Designing an antibody against a HEAT repeat-containing protein

The target, a HEAT repeat-containing protein from Bacteroidota: MKFPTTPEDLKNELFNSVDKINQVGDLRIRQLIQILPKVSDEIIIEGIIQVFEDENRVDSVYTDQKYAGIILKKLNPKTEESAASILSRTLKNWNKSVEELPFWMKDNYGIESVKQVFSELEKTNLTSLESEKLKTMKRFLGIKS

The starting antibody Fv: VH: QVQLVQSGAEVKKPGSSVKVSCKASGGTFRNYEISWVRQAPGQGLEWMGWILFKFGIANYAQKFQGRVIITADESSNTAYMELNSLKSEDTAVYYCAKGQKKKDGDKISYSSHSLDIWGQGTMVTVSS VL: DIVLTQTPLSLPVSLGDQASISCRSSQSVKEGGRRLSVHWYLQKPGQSPKLLIYKTSNRESGVPDRFSGSGSGTDFTLKISRVEAEDLGVYFCSQPNPGDQLTFGAGTKLELK

The two are predicted to dock like this:
Amino acid sequence: MKFPTTPEDLKNELFNSVDKINQVGDLRIRQLIQILPKVSDEIIIEGIIQVFEDENRVDSVYTDQKYAGIILKKLNPKTEESAASILSRTLKNWNKSVEELPFWMKDNYGIESVKQVFSELEKTNLTSLESEKLKTMKRFLGIKS
Amino acid sequence: QVQLVQSGAEVKKPGSSVKVSCKASGGTFRNYEISWVRQAPGQGLEWMGWILFKFGIANYAQKFQGRVIITADESSNTAYMELNSLKSEDTAVYYCAKGQKKKDGDKISYSSHSLDIWGQGTMVTVSS
Amino acid sequence: DIVLTQTPLSLPVSLGDQASISCRSSQSVKEGGRRLSVHWYLQKPGQSPKLLIYKTSNRESGVPDRFSGSGSGTDFTLKISRVEAEDLGVYFCSQPNPGDQLTFGAGTKLELK
């Protein structure tokens, strides 16, 4: 397993690990998680957010994002990228079963900042699916509509 | 390389409004935050608010809430700051500036509040 | 509201001097369980501000290594090990605040004696 030195290294290692699940189960993912404490938070977050942005892995979207979410939960990395930016990058492709993403946003930004960004986003021209995903994030975080 | 080019100087009367533009070139700005910062003559920097181009999500400094409107047109890569009910105290240079989104080797900085590229500034003079 | 206090407001120097500029936050800023950092800018006469140091201690590309930033909690410092003529101007610190707000210090003018 290659030590990730770029966000793309991390993303690609996660994708490779998911592609080998039928062979080794989650062994490669567990090994990746063990080395990630030595990787900078900026590389971890950018690599993970790029997993949520990916549109080329249609058959593995849930599994890719679930392990990305597990990494966010276990490492709890910190960013100074805005909540608006993270949400704008992830909402379109976010799988509604990956609760680790909205919980990580709460942990990183605080519940009041997340509520404010959700409120501003609801005033925009969201697709029907994006609106449903936002409502789902609010339910995970206990935010009333 | 990213550049921010602002509209020209304006002279306004008290009670009127001003709208300053900030056009971004040398890249795509849908995922960038653009802040507006003003500087009265001989004074320091005062943050007014910011906008994320994607979705047009804006956030305002409390002092300017209700007087400032920040908007963006993603198709033209242009952000706008409109300040209403102008007073002589609003005489200042108005800057747009972008939040930091960069990689430098294996070092990256996505810091929305670190302003790495600034426009040239737009002088707005409010006089009777 | 969080206030950033810069000291000194004016710092007269000779070229080659070491310079130190302080930025103090009125309270420790913590959002979502992490501490936020301080950024430093230089504004030369007639110019827009330029980013020097981001996230407390990281030099922006092209910034000479004679500039260093440090600090934690409420106290942050910018140091210039050997002042050059091109370093003269007004230095500003800034700090992100809860709710994606941004605050600037009042500035420190670095000027020749």
């Amino acid at each position: 397993m290659k030590f990730p030195t770029t966000p793309e290294d991390l993303k690609n290692e996660l994708f490779n690990s998911v592609d080998k699940i039928n062979q080794v189960g989650d062994l490669r993912i567990r090994q990746l998680i063990q080395i990630l404490p030595k990787v900078s938070d900026e590389i971890i977050i950018e690599g993970i957010i790029q997993v949520f942005e990916d549109e080329n892995r249609v058959d593995s979207v849930y599994t890719d994002q679930k392990y990305a979410g597990i990494i966010l939960k276990k490492l709890n990395p910190k960013t100074e990228e805005s909540a608006a930016s993270i949400l704008s990058r992830t909402l379109k492709n976010w799988n509604k079963s990956v609760e680790e993403l909205p919980f990580w946003m709460k942990d990183n930004y605080g519940i009041e900042s997340v509520k404010q960004v959700f409120s501003e986003l609801e005033k925009t021209n969201l697709t029907s699916l994006e609106s449903e995903k936002l409502k789902t994030m609010k339910r995970f975080l206990g935010i009333k509509s | 390389q990213v550049q921010l080019v602002q509209s020209g100087a304006e002279v306004k009367k008290p009670g009127s409004s001003v709208k300053v533009s900030c056009k971004a070139s040398g890249g795509t700005f849908r995922n960038y935050e653009i802040s507006w910062v003003r500087q009265a003559p001989g004074q320091g920097l005062e943050w007014m608010g910011w906008i994320l181009f994607k979705f047009g999500i804006a956030n305002y400094a409390q002092k300017f809430q209700g007087r400032v409107i920040i908007t963006a047109d993603e198709s033209s890569n242009t952000a706008y700051m409109e300040l209403n009910s102008l007073k002589s105290e609003d005489t200042a240079v108005y800057y747009c500036a972008k939040g930091q989104k960069k990689k430098d080797g294996d070092k990256i900085s996505y810091s929305s509040h670190s302003l790495d590229i600034w426009g040239q500034g737009t002088m707005v003079t409010v006089s009777s | 509201d969080i206030v950033l206090t810069q000291t000194p407001l004016s710092l007269p120097v000779s070229l080659g001097d070491q310079a130190s500029i302080s930025c103090r936050s009125s309270q420790s800023v913590k959002e979502g369980g992490r501490r936020l950092s301080v950024h430093w800018y230089l504004q030369k006469p007639g110019q827009s501000p330029k980013l020097l140091i981001y996230k407390t201690s990281n030099r922006e590309s092209g910034v000479p290594d004679r500039f260093s930033g440090s600090g934690s909690g409420t106290d942050f410092t910018l140091k210039i090990s050997r002042v050059e003529a091109e370093d003269l101007g007004v230095y500003f610190c800034s700090q992100p605040n809860p709710g994606d707000q941004l605050t600037f210090g009042a500035g420190t003018k670095l000027e020749l004696k």

Antibody residues carry H: for the heavy chain or L: for the light chain, and residues without a prefix belong to the target. Numbering runs sequentially along each chain and follows no antibody scheme.

The site centres on a target loop, Lys78 to Ser82, and the helix after it. At the start, CDR-H3 makes backbone hydrogen bonds with Glu80 and Glu81, while CDR-H2 covers Ala84, Ser88, Leu121 and Leu126. CDR-L1 meets the same loop and extends to Tyr109 and Ser113. All structures and effects on binding here are computed predictions, not measurements.

Q: The first step changes H:Ile57 to Asn in CDR-H2. What does a polar amide do in place of a branched hydrocarbon?

A: The variant is expected to be a weaker binder, so the starting antibody remains the working design, the one on which mutations are tried. Isoleucine rests against Ala84, whereas asparagine lies against Leu121. Other contacts shift too, but a plausible reading is that an amide is a poor partner for these nonpolar side chains.

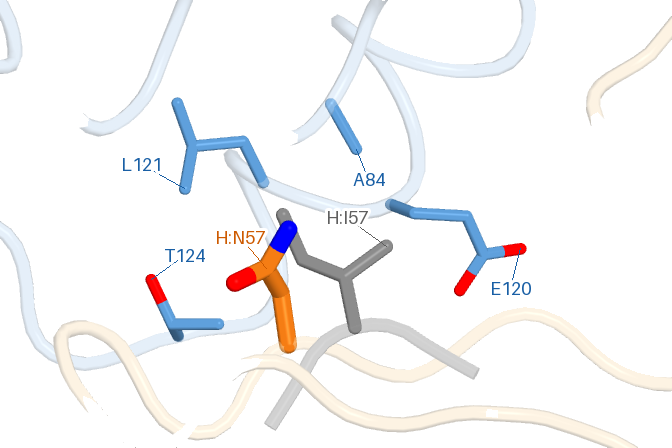
H:Ile57 to Asn near Ala84, Glu120, Leu121 and Thr124, with the old side chain gray, the new one orange and target residues blue. These views use one predicted model apiece and draw its polar contacts as dashes; the text counts only contacts that most of the models share.

Q: What follows from changing L:Gly99 to Asn in CDR-L3?

A: A much weaker binder is expected, and glycine stays. It only grazes Ser113, and with asparagine the complex cannot be modelled reliably, so there are no new contacts to inspect. The loop may need glycine's small size or backbone freedom.

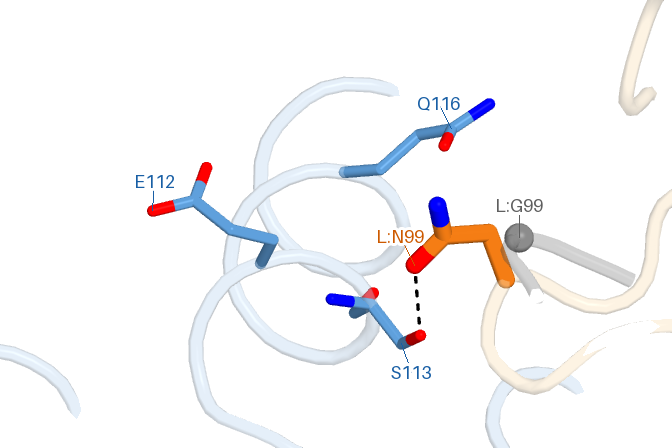
L:Gly99 to Asn beside Glu112, Ser113 and Gln116.

Q: How does the antibody fare with H:Leu52 to Ala in CDR-H2?

A: It is expected to be a weaker binder, and the mutation is dropped. Leucine sits against Ala84, which alanine scarcely reaches, and nearby H:Phe55 loses its contact with Thr124. The shorter side chain probably leaves this helix less well covered.

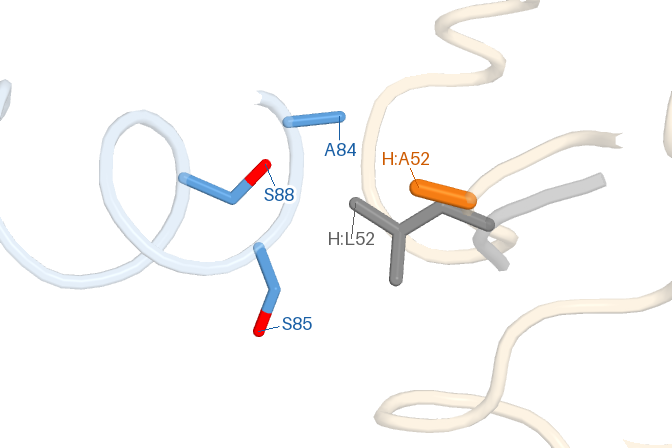
H:Leu52 to Ala beside Ala84, Ser85 and Ser88.

Q: Suppose we change H:Asp106 to Trp in CDR-H3. What happens?

A: We expect a weaker binder and keep the aspartate. It barely reaches Thr5, while tryptophan lies against Pro7, Glu42 and Glu46. A few contacts form elsewhere, but the hydrogen bonds from H:Glu33 to Ser82 and from H:Lys54 to the Ser88 backbone disappear, and H:Phe55 leaves Leu121. The large ring seems to gain its contacts by disturbing the wider fit.

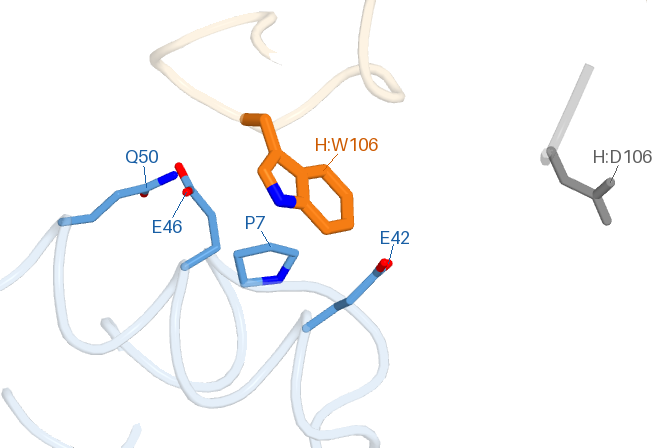
H:Asp106 to Trp near Pro7, Glu42, Glu46 and Gln50, with the old antibody laid onto the new pose.

Q: This step combines H:Asn31 to Tyr in CDR-H1, H:Phe55 to Tyr in CDR-H2 and L:Arg35 to Lys in CDR-L1. What would you predict?

A: The combination is expected to be a stronger binder and becomes the working design. H:Tyr55 keeps the ring's contacts with Ser88, Leu121, Thr124 and Leu126, and adds a hydrogen bond to Glu130 that phenylalanine's side chain cannot make. H:Tyr31 rests on Ser88 and Arg89, where asparagine only brushed Ser85. L:Lys35 just reaches Glu80, where arginine had no steady partner.

Elsewhere, H:Leu52 reaches Ser85 and L:Gly33 gains a backbone hydrogen bond with Asp107, while H:Tyr110 loses one with Glu81. The bond to Glu130 is an attractive explanation, but the three mutations cannot be credited separately.

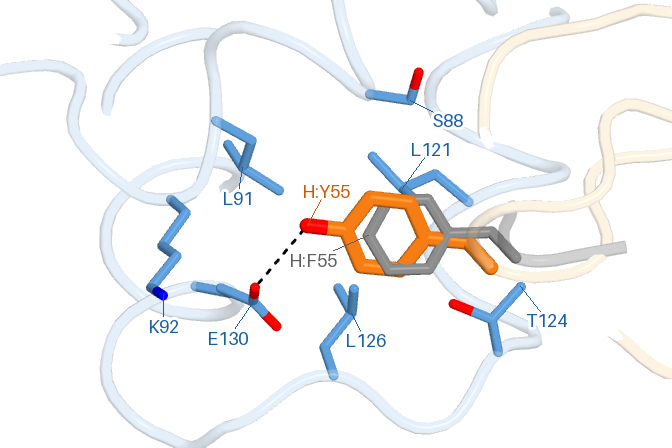
H:Phe55 to Tyr among Ser88, Leu121, Thr124, Leu126 and Glu130.

Q: What about H:Ile57 to Leu, H:Asp106 to Asn and, in CDR-L1, L:Gly33 to Asn?

A: Together they are expected to make a much weaker binder, and none is kept. H:Leu57 retains Ala84 and Leu121 and adds Glu120, while H:Asn106 skims the same residues as aspartate. L:Asn33 loses glycine's backbone bond with Asp107, and L:Glu31 loses its bond to Ser113. A disturbed CDR-L1 may be responsible, although heavy-chain contacts with Glu81 and Ser85 also go.

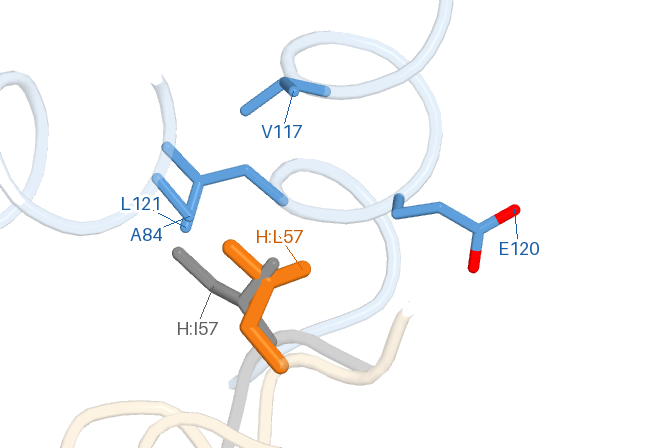
H:Ile57 to Leu near Ala84, Val117, Glu120 and Leu121.

Q: Now take H:Tyr31 to Leu, L:Arg34 to His in CDR-L1 and L:Gly99 to Ile. Which way does the prediction move?

A: It moves to a much weaker binder, with no dependable model of the complex, and the working design stands. L:Arg34 had lain along Lys78, Asn108 and Tyr109, bonding to the backbones of Thr79 and Asn108, a span histidine is probably too short to match. The ring against Ser88 and Arg89 also goes. Replacing L:Gly99 was costly by itself earlier, so it may contribute again.

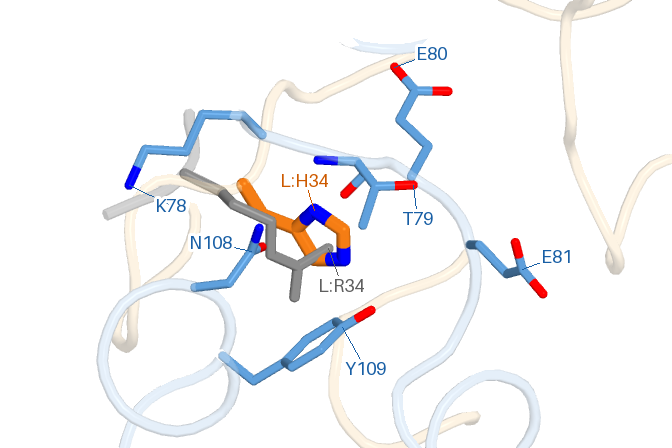
L:Arg34 to His near Lys78, Thr79, Asn108 and Tyr109.

Q: How do H:Leu52 to Gln, L:Gly33 to Trp and L:Ser37 to Tyr work out together?

A: This variant is expected to be a far weaker binder and is set aside. It cannot be placed on the target with confidence. In the working design, H:Leu52 covers Ala84 and Ser85, L:Gly33 bonds to the Asp107 backbone, and L:Ser37 bonds to Glu80. Two bulky rings may crowd CDR-L1, and glutamine may suit Ala84 poorly, but this step cannot separate those effects.

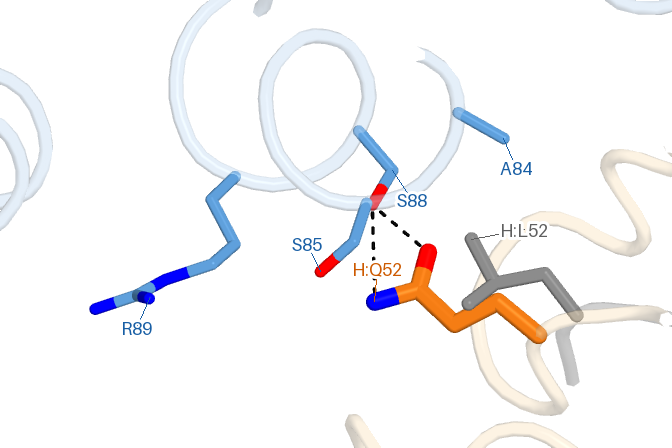
H:Leu52 to Gln beside Ala84, Ser85, Ser88 and Arg89.

Q: What does L:Glu31 to Ile, in CDR-L1, do alone?

A: The expected result is a weaker binder, so glutamate stays. It lies against Tyr109 and hydrogen bonds to Ser113, whereas isoleucine only brushes Asn108 and Tyr109. L:Gly32 gains a bond to Lys78, but L:Gly33 loses its bond with Asp107 and L:Arg34 no longer rests on Asn108. A branched nonpolar residue appears to unsettle this loop.

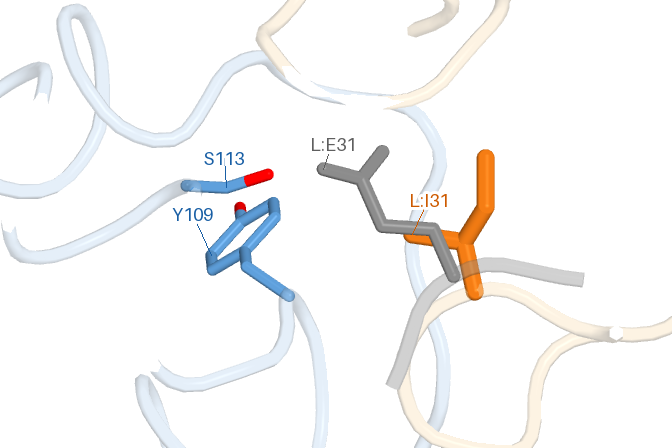
L:Glu31 to Ile beside Tyr109 and Ser113.

Q: And H:Ala58 to Leu in CDR-H2?

A: This is expected to be a stronger binder, and leucine joins the working design. Both residues make only glancing contact with Glu120. L:Ser37 gains a backbone hydrogen bond to Glu80 and L:Asp100 settles against Ser82, while H:Tyr31 leaves Ser88 and Arg89 and H:Leu52 leaves Ser85. The local contacts do not explain the gain, which may come from a shift in how the antibody sits.

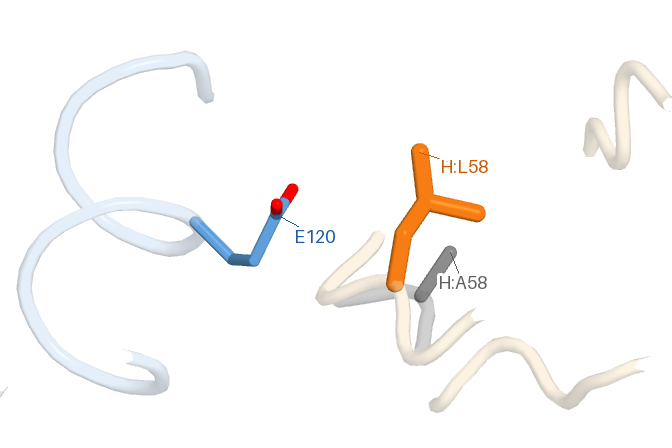
H:Ala58 to Leu beside Glu120.

Q: What if we change L:Glu31 to Gln?

A: The variant is expected to be about as strong a binder, and the working design keeps glutamate. Glutamine stays against Tyr109 without the Ser113 hydrogen bond, and L:Gly32 gains a backbone bond to Lys78. Taken with isoleucine, this suggests that a long polar side chain on Tyr109 matters more than the charge.

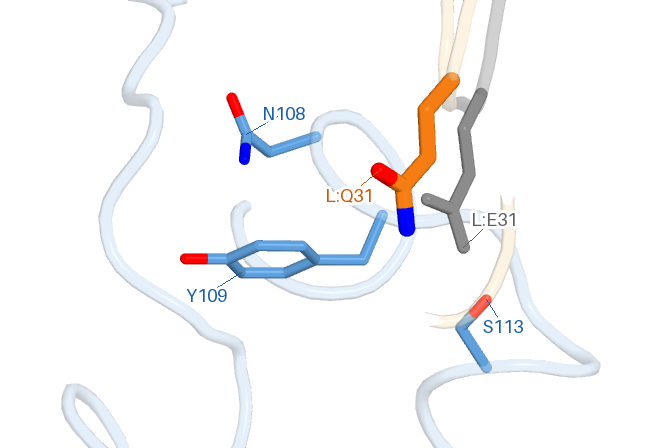
L:Glu31 to Gln near Asn108, Tyr109 and Ser113.

Q: Consider H:Ile57 to Asp with two CDR-H3 mutations, H:Ile108 to Leu and H:Ser112 to Asp. What results?

A: A much weaker binder is predicted, with no trustworthy bound arrangement, and all three are discarded. H:Ile57 had covered Ala84 and Leu121, and H:Ile108 had met Pro7, Glu42 and Ile43. H:Ser112 had hydrogen bonded with Glu80 and Ser82. One aspartate would face nonpolar residues and the other an acidic loop, so either could be costly.

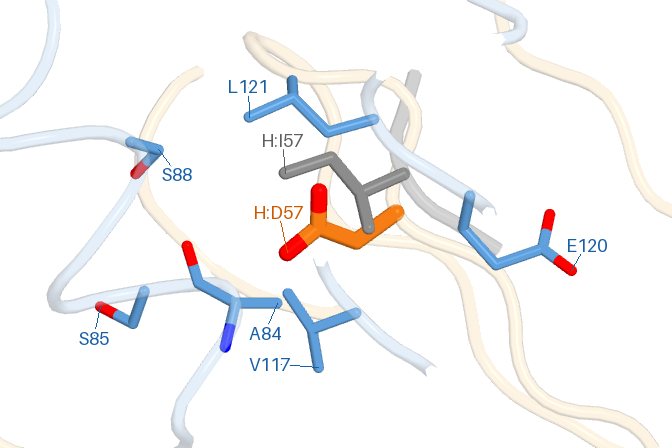
H:Ile57 to Asp near Ala84, Val117, Glu120 and Leu121, with the variant laid onto the earlier pose.

Q: Where do H:Lys101 to Asn in CDR-H3, L:Gly32 to Glu and L:Ser37 to Thr take us?

A: They are expected to give a far weaker binder and are not carried forward. The new complex is too uncertain to read. H:Lys101 had rested on Glu81, L:Ser37 had bonded to Glu80, and L:Gly32 had skimmed Lys78 and the stretch from Lys106 to Gly110. Removing a positive charge and adding a negative one may suit this acidic surface badly, and crowding is also possible.

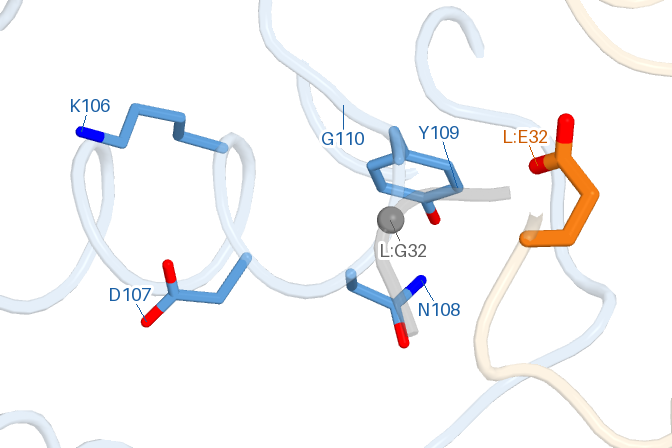
L:Gly32 to Glu beside Lys106 through Gly110, with the variant laid onto the earlier pose.

Q: What is the effect of H:Ile57 to Ser alone?

A: We expect a much weaker binder, so isoleucine stays. No reliable placement emerges, but small, polar serine probably cannot cover Ala84 and Leu121 as isoleucine does. That agrees with the asparagine result.

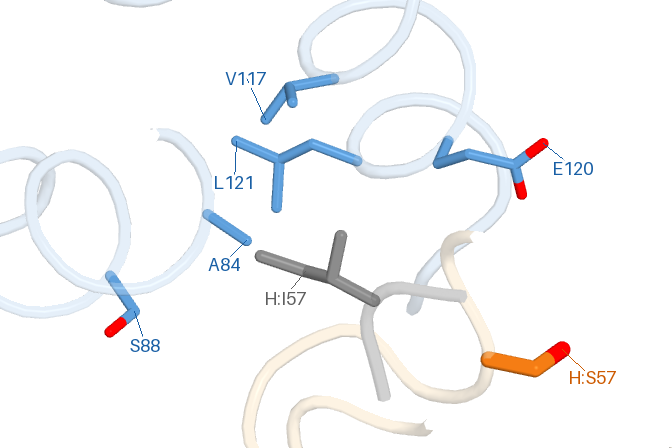
H:Ile57 to Ser near Ala84, Val117 and Leu121, with the variant laid onto the earlier pose.

The best design overall: VH: QVQLVQSGAEVKKPGSSVKVSCKASGGTFRYYEISWVRQAPGQGLEWMGWILFKYGILNYAQKFQGRVIITADESSNTAYMELNSLKSEDTAVYYCAKGQKKKDGDKISYSSHSLDIWGQGTMVTVSS VL: DIVLTQTPLSLPVSLGDQASISCRSSQSVKEGGRKLSVHWYLQKPGQSPKLLIYKTSNRESGVPDRFSGSGSGTDFTLKISRVEAEDLGVYFCSQPNPGDQLTFGAGTKLELK

It carries H:Asn31 to Tyr, H:Phe55 to Tyr, H:Ala58 to Leu and L:Arg35 to Lys. It is expected to be a much stronger binder than the start, and its interface is modelled with confidence.

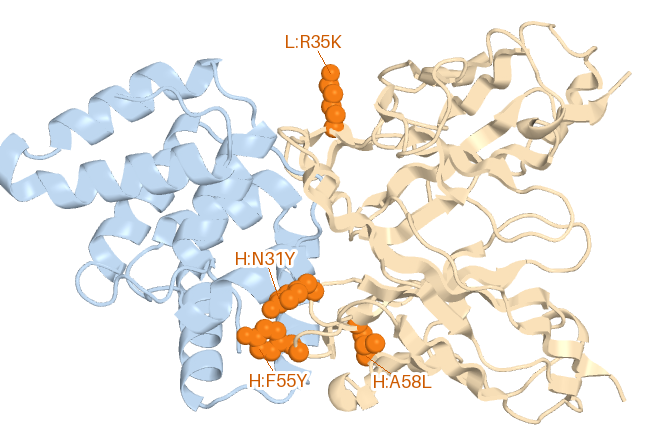
The whole final complex, with the target pale blue, the antibody pale orange and the changed side chains as orange spheres.

At the central loop, the predictions favor hydrogen bonding: the backbones of H:Tyr110 and H:Ser112 pair with Glu81 and Glu80, L:Ser37 bonds to Glu80, and H:Glu33 to Ser82. On the neighbouring helices they favor nonpolar bulk at H:Leu52 and H:Ile57. They also favor H:Leu58, apparently indirectly, and the combination that includes H:Tyr55, whose ring covers Leu121 and Leu126 as it bonds to Glu130.

Around this core, the favored design sets H:Lys101, H:Lys103 and L:Lys55 against target glutamates, stretches L:Arg34 from Lys78 to Tyr109, and accepts glutamate or glutamine at L:31. The predictions disfavor alanine at H:52, polar residues at H:57, tryptophan at H:106, isoleucine at L:31 and replacing L:Gly99. On the less certain evidence of combined mutations, they also favor keeping L:Gly32, L:Gly33 and L:Ser37 small and adding no negative charge beside the acidic loop.